Nanobody design notes: the transglycosylase SLT domain-containing protein from Desulfobacterales

This page follows a nanobody, a single-domain antibody, through rounds of changes to the residues that face its target, a transglycosylase SLT domain-containing protein from Desulfobacterales. Every structure, contact and outcome described here is a model's prediction; nothing was measured at the bench. Each candidate was built on the baseline, meaning the best design so far, and took over as the baseline only if its predicted binding was better. Residues are numbered sequentially along each chain as shown.

Target sequence: MPFYYPQFKDLISQTLKSMELYSESAVNLLLGTAAQESGFGTYIRQIRGPARGVFQCEPATELDIWDNYLRYKLELADRILRVTGVKHPSATHLETHLDYQIALCRVHYLRVKASLPAADDIPGLAAYWKRHYNTALGAGTVDQFIDNYRKYCTTP

Starting design: QVQLVESGGGLVQAGGSLRLSCAASGFTSDRNIYHWYRQAPGKEREWVAAIFGGSGIAHYADSVKGRFTISRDNAKNTVYLQMNSLKPEDTAVYYCNVEIIERGGDATEYWGQGTQVTVSS

In silico complex, binder last:
């Protein structure tokens, strides 16, 4: 069962505000990413692959974020642990802690120097996801992202 | 074949110190996170500390902050837990765990067999 959109949007918003990384653009990008990557929370683990959670983050990506980015951002690193209730990074938390999944997805995009598209620019958000999250190794398309965003990110 | 072998456990009086060692073999990459866990009789296993193999950044459970220090010797492929100011409630079997990033980006956990720490009052 996919998430109920208003509640998931609120959770993303609260988590990003607590991390001091909130914008409407970031919220909509994460909503679309979850819609595309996991069918808006329909599943939390890739079958026959390493991706985990509603944003389909790989354990290797989690480790890279901590070892090669957050090691230089100690206040942000501490804030993530406090906000999410996670006591230490672990691939297990990519499946069990939704706030942690949100936090890491946001940081993954934060590492990208390019500015976020406008919050209402759904095709722009889709292109941003394709270029910086899904990349050349992913099978997903900009059109799929847009279709999934419109499917799930609406009041039932 | 990944193997973790703990050592350094024993009997110690309250207020004393012990150093646990975890000798690791069967992998060469530093794309990993080591953990110490502990389990007292009749209780669920409790996370104690973690250290990143690459950066060396450490994290601690609130119950041990300021008393325990996790460290790694890359040359010996060994992780340590220095336990100071020990209390009777620290009595447990201590387990070493490593989470290793495999080819393809997945993580696999490996466990040692544990070493007993007993803190007498």
């Amino acid at each position: 069962m996919p998430f109920y959109y208003p509640q998931f949007k609120d959770l993303i918003s609260q988590t990003l505000k607590s991390m001091e990384l909130y914008s409407e653009s970031a919220v909509n990008l994460l909503l679309g990413t979850a819609a595309q990557e996991s069918g808006f929370g329909t599943y939390i683990r890739q079958i026959r692959g390493p991706a985990r959670g509603v944003f389909q983050c790989e354990p290797a990506t989690e480790l890279d974020i901590w070892d090669n980015y957050l090691r230089y951002k100690l206040e942000l690193a501490d804030r993530i642990l406090r906000v999410t209730g996670v006591k230490h990074p672990s691939a297990t938390h990519l499946e069990t802690h939704l706030d942690y999944q949100i936090a890491l997805c946001r940081v993954h995009y934060l590492r990208v120097k390019a500015s976020l598209p406008a919050a209402d620019d759904i095709p722009g958000l889709a292109a941003y996801w394709k270029r910086h999250y899904n990349t050349a190794l992913g099978a997903g398309t900009v059109d799929q992202f847009i279709d999934n965003y419109r499917k799930y990110c609406t009041t039932p | 074949q990944v193997q973790l072998v703990e050592s350094g456990g024993g009997l110690v009086q309250a207020g004393g110190s012990l150093r646990l060692s975890c000798a690791a073999s069967g992998f060469t990459s530093d794309r990993n996170i080591y953990h110490w866990y502990r389990q007292a009789p009749g209780k669920e296993r409790e996370w104690v500390a973690a250290i990143f193999g690459g950066s060396g950044i450490a994290h601690y459970a609130d119950s041990v902050k300021g008393r325990f220090t996790i460290s790694r010797d890359n040359a010996k492929n060994t992780v340590y837990l220095q336990m100071n100011s020990l209390k009777p409630e620290d009595t447990a079997v201590y387990y070493c765990n490593v989470e290793i990033i495999e080819r393809g980006g997945d993580a696999t956990e490996y466990w040692g067999q544990g070493t007993q720490v007993t803190v007498s009052s």

The starting design was modelled against a surface made of helices and loops. Ile33 in CDR1 and Ile101 in CDR3 lay against the target's Leu63, with Ile101 also covering Pro59 and Ala60. In CDR2, Phe52 rested on Trp66, Asp67 and Pro89, Ser55 hydrogen-bonded to Asp67, and Ile57 lay along Arg71. His35 and the framework residue Trp47 met the target's His88, and His59 touched Pro89. CDR3 supplied most of the polar contacts: Glu99 hydrogen-bonded to Ser90 and to the backbone of Ala91, Gly105 paired backbone to backbone with Ala60, and Asp106 formed a salt bridge with Arg52.

The first candidate carried three replacements: histidine 59 to asparagine, glutamate 99 to leucine and glycine 105 to leucine. Predicted binding was greatly reduced, and the baseline stayed as it was. No reliable placement emerged for the new side chains. Glu99 had bonded to the target's Ser90 and Ala91, despite sitting near the like-charged Glu62. Leucine's nonpolar side chain cannot form such bonds, which may have contributed to the loss.

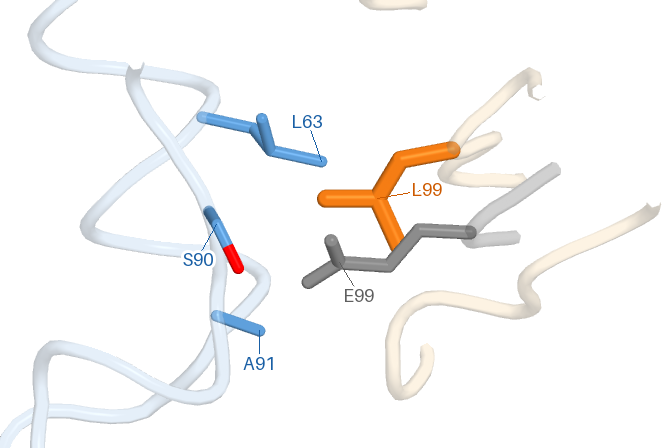
Close-up of glutamate 99 to leucine, with the old side chain in gray, the new one in orange and the target's Leu63, Ser90 and Ala91 in blue. The close-ups each come from a single predicted structure, whose polar contacts are dashed; the text goes by what most predictions agree on, which may be fewer bonds.

The second candidate changed CDR2 alone: alanine 50 to threonine, phenylalanine 52 to valine and isoleucine 57 to aspartate. Predicted binding was improved, and all three replacements entered the baseline. Thr50 now rested on the target's His88, which Ala50 had hardly reached. Val52 gave up Trp66 but kept Asp67 and Pro89, while Asp57 stayed against Arg71. Threonine, slightly larger than alanine yet still polar, may suit the place beside His88, though the three effects cannot be separated.

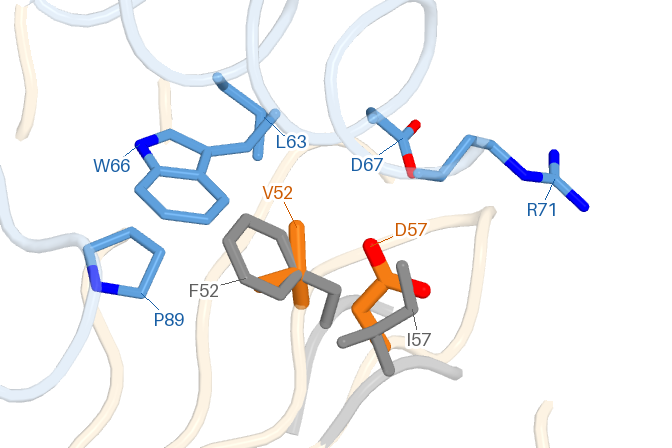
Close-up of phenylalanine 52 to valine and isoleucine 57 to aspartate, with the target's Leu63, Trp66, Asp67, Arg71 and Pro89.

Next came two neighbors in CDR3, aspartate 106 to asparagine and alanine 107 to isoleucine. This pair is predicted to weaken binding by a wide margin, so neither was kept. In the baseline, Asp106 formed salt bridges with the target's Arg45 and Arg52, and Ala107 touched Pro59 while its backbone hydrogen-bonded to Arg52. The candidate had no dependable pose to compare. Asparagine is close to aspartate in size but has no charge, so losing the attraction to two arginines is a likely factor.

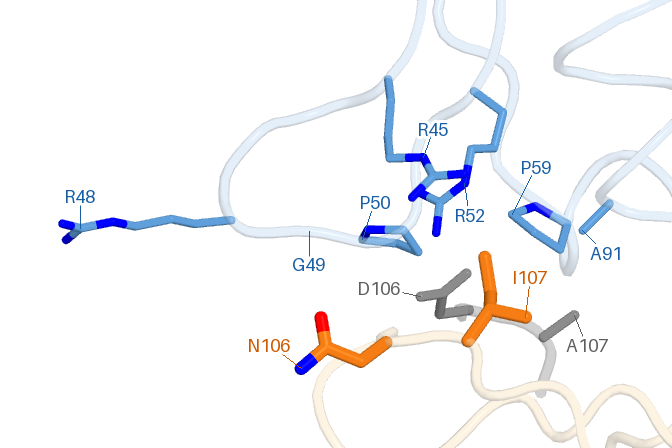
Close-up of alanine 107 to isoleucine and aspartate 106 to asparagine, with target residues including Arg45, Pro50, Arg52 and Pro59.

The fourth candidate combined isoleucine 33 to tryptophan, isoleucine 101 to tyrosine and aspartate 106 to isoleucine. Predicted binding was sharply reduced. Ile33 had lain on the target's Leu63 and Pro89, and Ile101 on Pro59, Ala60 and Leu63; the model could not settle where their replacements would go. Both new aromatic side chains are much larger than isoleucine, and may have been too big for a surface already closely covered. Asp106's charge was also lost, so the blame cannot be divided.

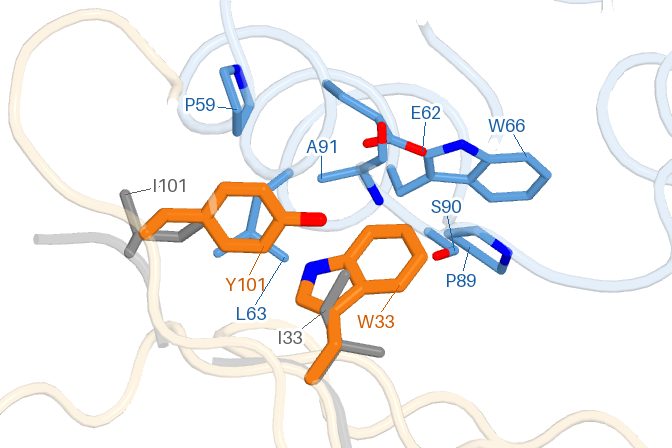
Close-up of isoleucine 33 to tryptophan and isoleucine 101 to tyrosine, laid onto the earlier design's pose, with target residues including Pro59, Leu63, Trp66 and Pro89.

Two gentler replacements followed, isoleucine 33 to leucine and valine 52 to threonine. Even so, the pair is predicted to weaken binding greatly, and the baseline was unchanged. Ile33 had touched the target's Leu63 and Pro89, and Val52 had touched Asp67 and Pro89, but the candidate's own contacts could not be read with confidence. Threonine resembles valine in shape but is more polar, which may suit the nonpolar contact with Pro89 less well.

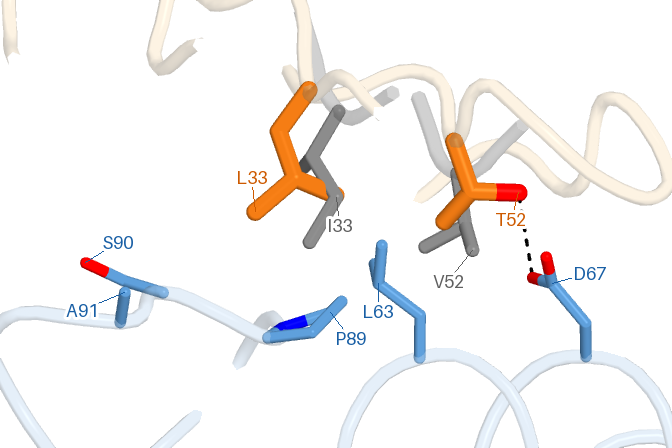
Close-up of isoleucine 33 to leucine and valine 52 to threonine, with target residues including Leu63, Asp67 and Pro89.

The sixth candidate returned to CDR2 with threonine 50 to isoleucine and aspartate 57 to tyrosine. Predicted binding was much reduced. Ile50 still met the target's His88 and added Pro89, but Tyr57 left Arg71 for Trp66. Around them, Ile33 lost Pro89 and His59 moved from His88 to Leu81. Tyrosine's bulky ring may not have fitted where the smaller aspartate had sat, although the isoleucine could equally have played a part.

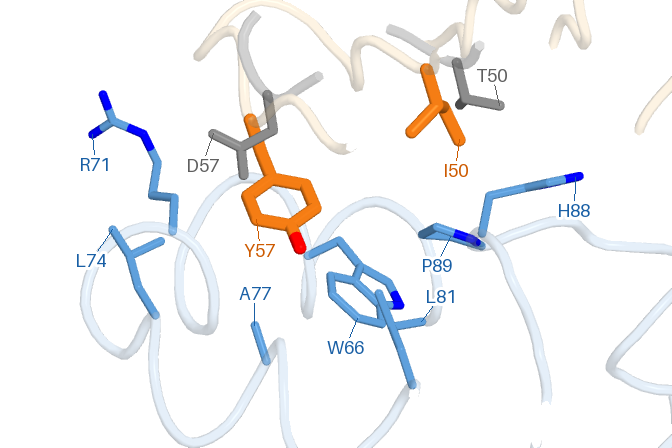
Close-up of aspartate 57 to tyrosine and threonine 50 to isoleucine, with target residues including Trp66, Arg71, Leu81, His88 and Pro89.

Another three-part candidate held asparagine 32 to histidine, valine 52 to asparagine and isoleucine 101 to valine. It too is predicted to bind far more weakly than the baseline. Val101 kept all of its predecessor's contacts with the target's Pro59, Ala60 and Leu63. The visible disturbance was in CDR2, where Asn52 hydrogen-bonded to Asp67 but lost Pro89, and Ser55 lost its own contacts with Asp67. A polar side chain at 52 may simply have taken over a partner that Ser55 was already using.

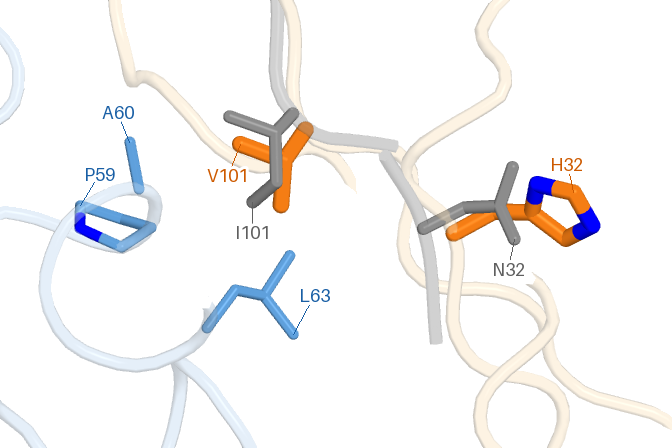
Close-up of isoleucine 101 to valine and asparagine 32 to histidine, with the target's Pro59, Ala60 and Leu63.

Glycine 54 to serine and glycine 105 to proline made up the eighth candidate. Predicted binding was again greatly reduced. Ser54 did no more than Gly54 had, staying at the edge of the target's Asp67. In CDR3, the backbone pairing of residue 105 with Ala60 gave way to a backbone hydrogen bond to Arg45, and Ala107 lost its contacts with Arg52 and Pro59. Proline makes a backbone more rigid, which may have disturbed this loop.

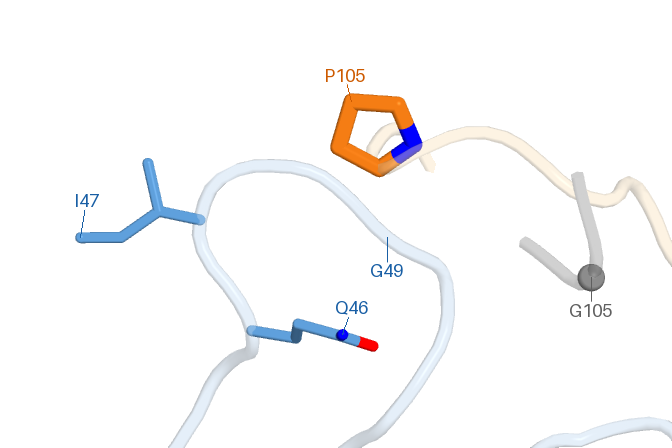
Close-up of glycine 105 to proline, with the old binder laid onto the new pose and the target's Gln46, Ile47 and Gly49.

The ninth candidate paired histidine 35 to leucine with aspartate 106 to isoleucine. The result was a large predicted loss of binding, with no trustworthy pose. His35 had rested against the target's His88, and Asp106 had held Arg45 and Arg52. An uncharged, nonpolar isoleucine offers those arginines no salt bridge, a plausible reason for the loss, but the share due to His35 is unknown.

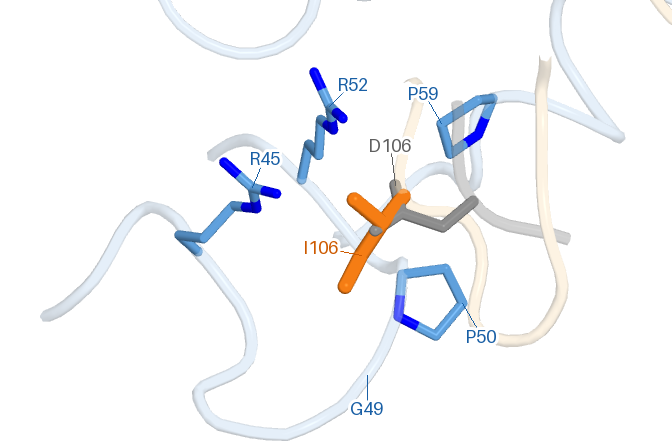
Close-up of aspartate 106 to isoleucine, laid onto the earlier design's pose, with target residues including Arg45, Pro50, Arg52 and Pro59.

Threonine 50 to alanine and glycine 104 to alanine came next. Small as they are, these replacements left predicted binding far below the baseline. The contacts do not explain why: Ala50 still touched the target's His88, and Ala104 stayed at the fringe of Pro50 and Glu58, just as Gly104 had.

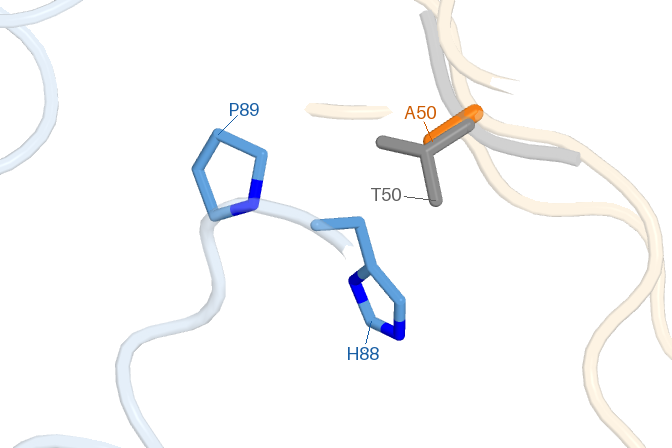
Close-up of threonine 50 to alanine, with the target's His88 and Pro89.

The eleventh candidate joined glycine 54 to lysine with isoleucine 101 to valine. Predicted binding was improved, and both replacements were carried forward. Lys54 lay against the target's Asp67 and hydrogen-bonded to Asn68, where glycine had offered almost nothing. Val101 kept Ala60 and Leu63 but let go of Pro59. The attraction between lysine and the oppositely charged Asp67 is the likelier source of the gain, though valine was not tested alone.

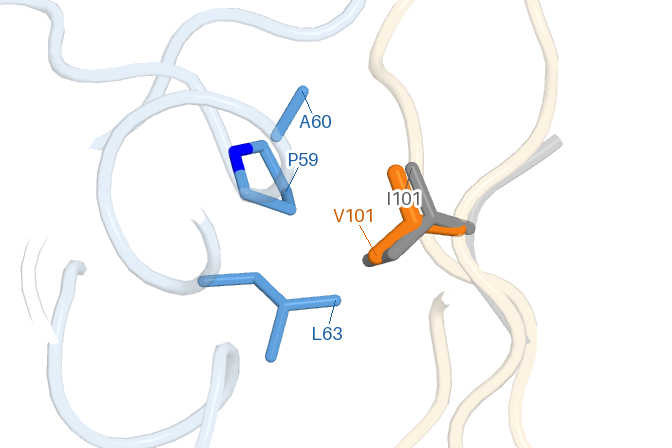
Close-up of isoleucine 101 to valine, with the target's Pro59, Ala60 and Leu63.

Arginine 31 to glycine and alanine 107 to aspartate formed the twelfth candidate. Together they are predicted to weaken binding severely, and no firm pose was found. Arg31 had only grazed the target's Ala60 and Leu63, whereas Ala107 sat on Pro59 with its backbone bonded to Arg52. A charged side chain may be poorly suited to the contact with nonpolar Pro59.

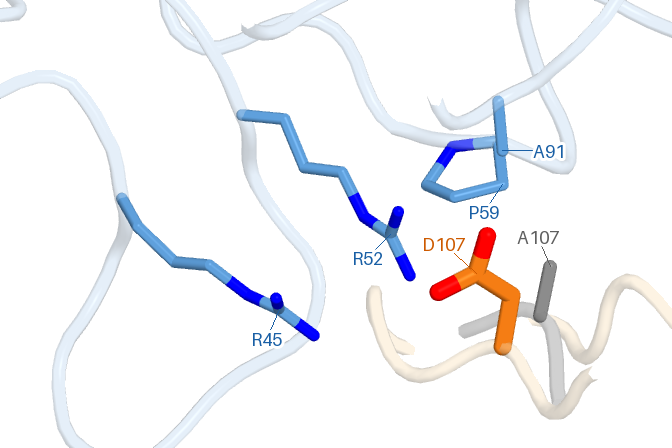
Close-up of alanine 107 to aspartate, laid onto the earlier design's pose, with the target's Arg45, Arg52, Pro59 and Ala91.

The thirteenth candidate contained asparagine 32 to glutamate, histidine 59 to leucine and aspartate 106 to glutamate. Predicted binding was reduced, though less drastically than in the other setbacks so far. Leu59 exchanged the target's Pro89 for Leu81, and Glu106 exchanged Arg52 for Arg45. Asp57 gained a salt bridge with Arg71, but Lys54 came away from Asp67 and Gly105 lost its pairing with Ala60. Glutamate keeps aspartate's charge on a longer side chain, which may account for the change of arginine.

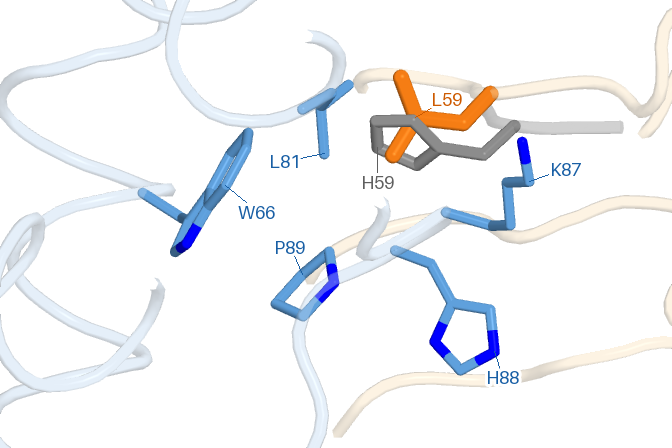
Close-up of histidine 59 to leucine, with the target's Trp66, Leu81, Lys87, His88 and Pro89.

Serine 55 to leucine, glycine 104 to isoleucine and glycine 105 to serine were then tried together. Predicted binding fell far below the baseline, and the pose was too uncertain to interpret. Ser55 had hydrogen-bonded to the target's Asp67 through both side chain and backbone. Leucine's side chain cannot replace the first of these bonds, a probable part of the cost, but both glycine replacements may also have contributed.

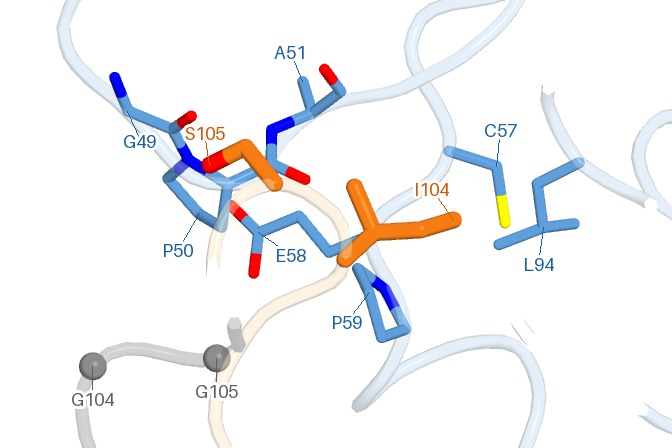
Close-up of glycine 105 to serine and glycine 104 to isoleucine, laid onto the earlier design's pose, with target residues including Pro50, Glu58 and Pro59.

The fifteenth candidate replaced valine 52 with leucine and aspartate 57 with isoleucine. It is predicted to strengthen binding, and it became the baseline. Leu52 covered the target's Trp66 and Asp67 as well as Pro89, the only one of the three that Val52 had still held. Ile57, the residue originally found there, lay on Arg71, which Asp57 had been only grazing. Leucine's larger nonpolar side chain probably covers Trp66 better, but the two contributions were not separated.

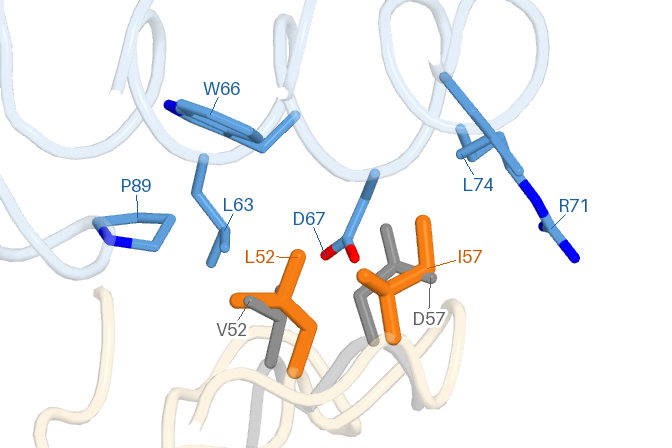
Close-up of valine 52 to leucine and aspartate 57 to isoleucine, with target residues including Trp66, Asp67, Arg71 and Pro89.

The sixteenth candidate swapped lysine 54 for leucine and serine 55 for valine. Predicted binding was heavily reduced, and the baseline stood. Leu54 barely met the target's Asp67 and lost Asn68, while Val55 kept its packing but none of the hydrogen bonds to Asp67. Ile33, His35 and Leu52 each lost a contact too. Two nonpolar side chains beside an acidic residue are a reasonable explanation.

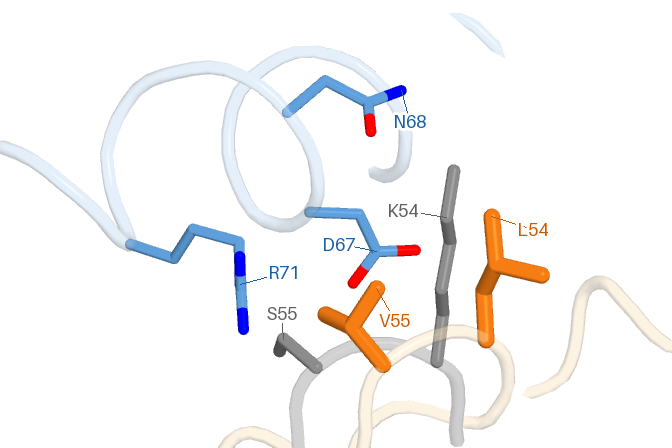
Close-up of serine 55 to valine and lysine 54 to leucine, with the target's Asp67, Asn68 and Arg71.

The best design was therefore the fifteenth candidate, whose predicted binding is far better than the starting design's. It differs from the start at four positions: Thr50, Leu52, Lys54 and Val101.

Final design: QVQLVESGGGLVQAGGSLRLSCAASGFTSDRNIYHWYRQAPGKEREWVATILGKSGIAHYADSVKGRFTISRDNAKNTVYLQMNSLKPEDTAVYYCNVEIVERGGDATEYWGQGTQVTVSS

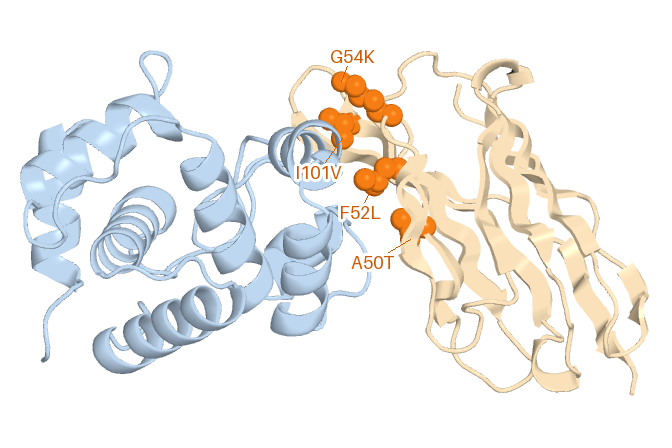
The whole final complex, with the target in pale blue, the binder in pale orange and the side chains that differ from the start as orange spheres.

What the predictions favor is a binder that matches each patch of this target in kind. No replacement was tested alone, so these lessons are tendencies. At 52, facing Trp66 and Pro89, they favor a nonpolar side chain, with leucine in the best design; candidates with threonine or asparagine there fared badly. At 54 and 55, near Asp67 and Asn68, they favor lysine and serine over nonpolar residues. Threonine suits 50, beside His88, better than alanine or isoleucine, as far as paired changes can show. Position 57, near Arg71, is more forgiving: aspartate and isoleucine both appeared in improved designs, while tyrosine appeared in a poor one.

In CDR3, Asp106 is best left alone, since every candidate that changed it, even to glutamate, lost predicted binding near Arg45 and Arg52. Glu99 looks worth keeping for Ser90 and Ala91, as do the small residues Gly104, Gly105 and Ala107. Against Leu63, isoleucine at 33 and a compact aliphatic residue at 101 are the safer choices; valine at 101 appeared in both a winning and a losing candidate. The things to avoid are bulky aromatic residues at 33 and 101, nonpolar residues facing Asp67 or the arginines, and changes to the CDR3 glycines.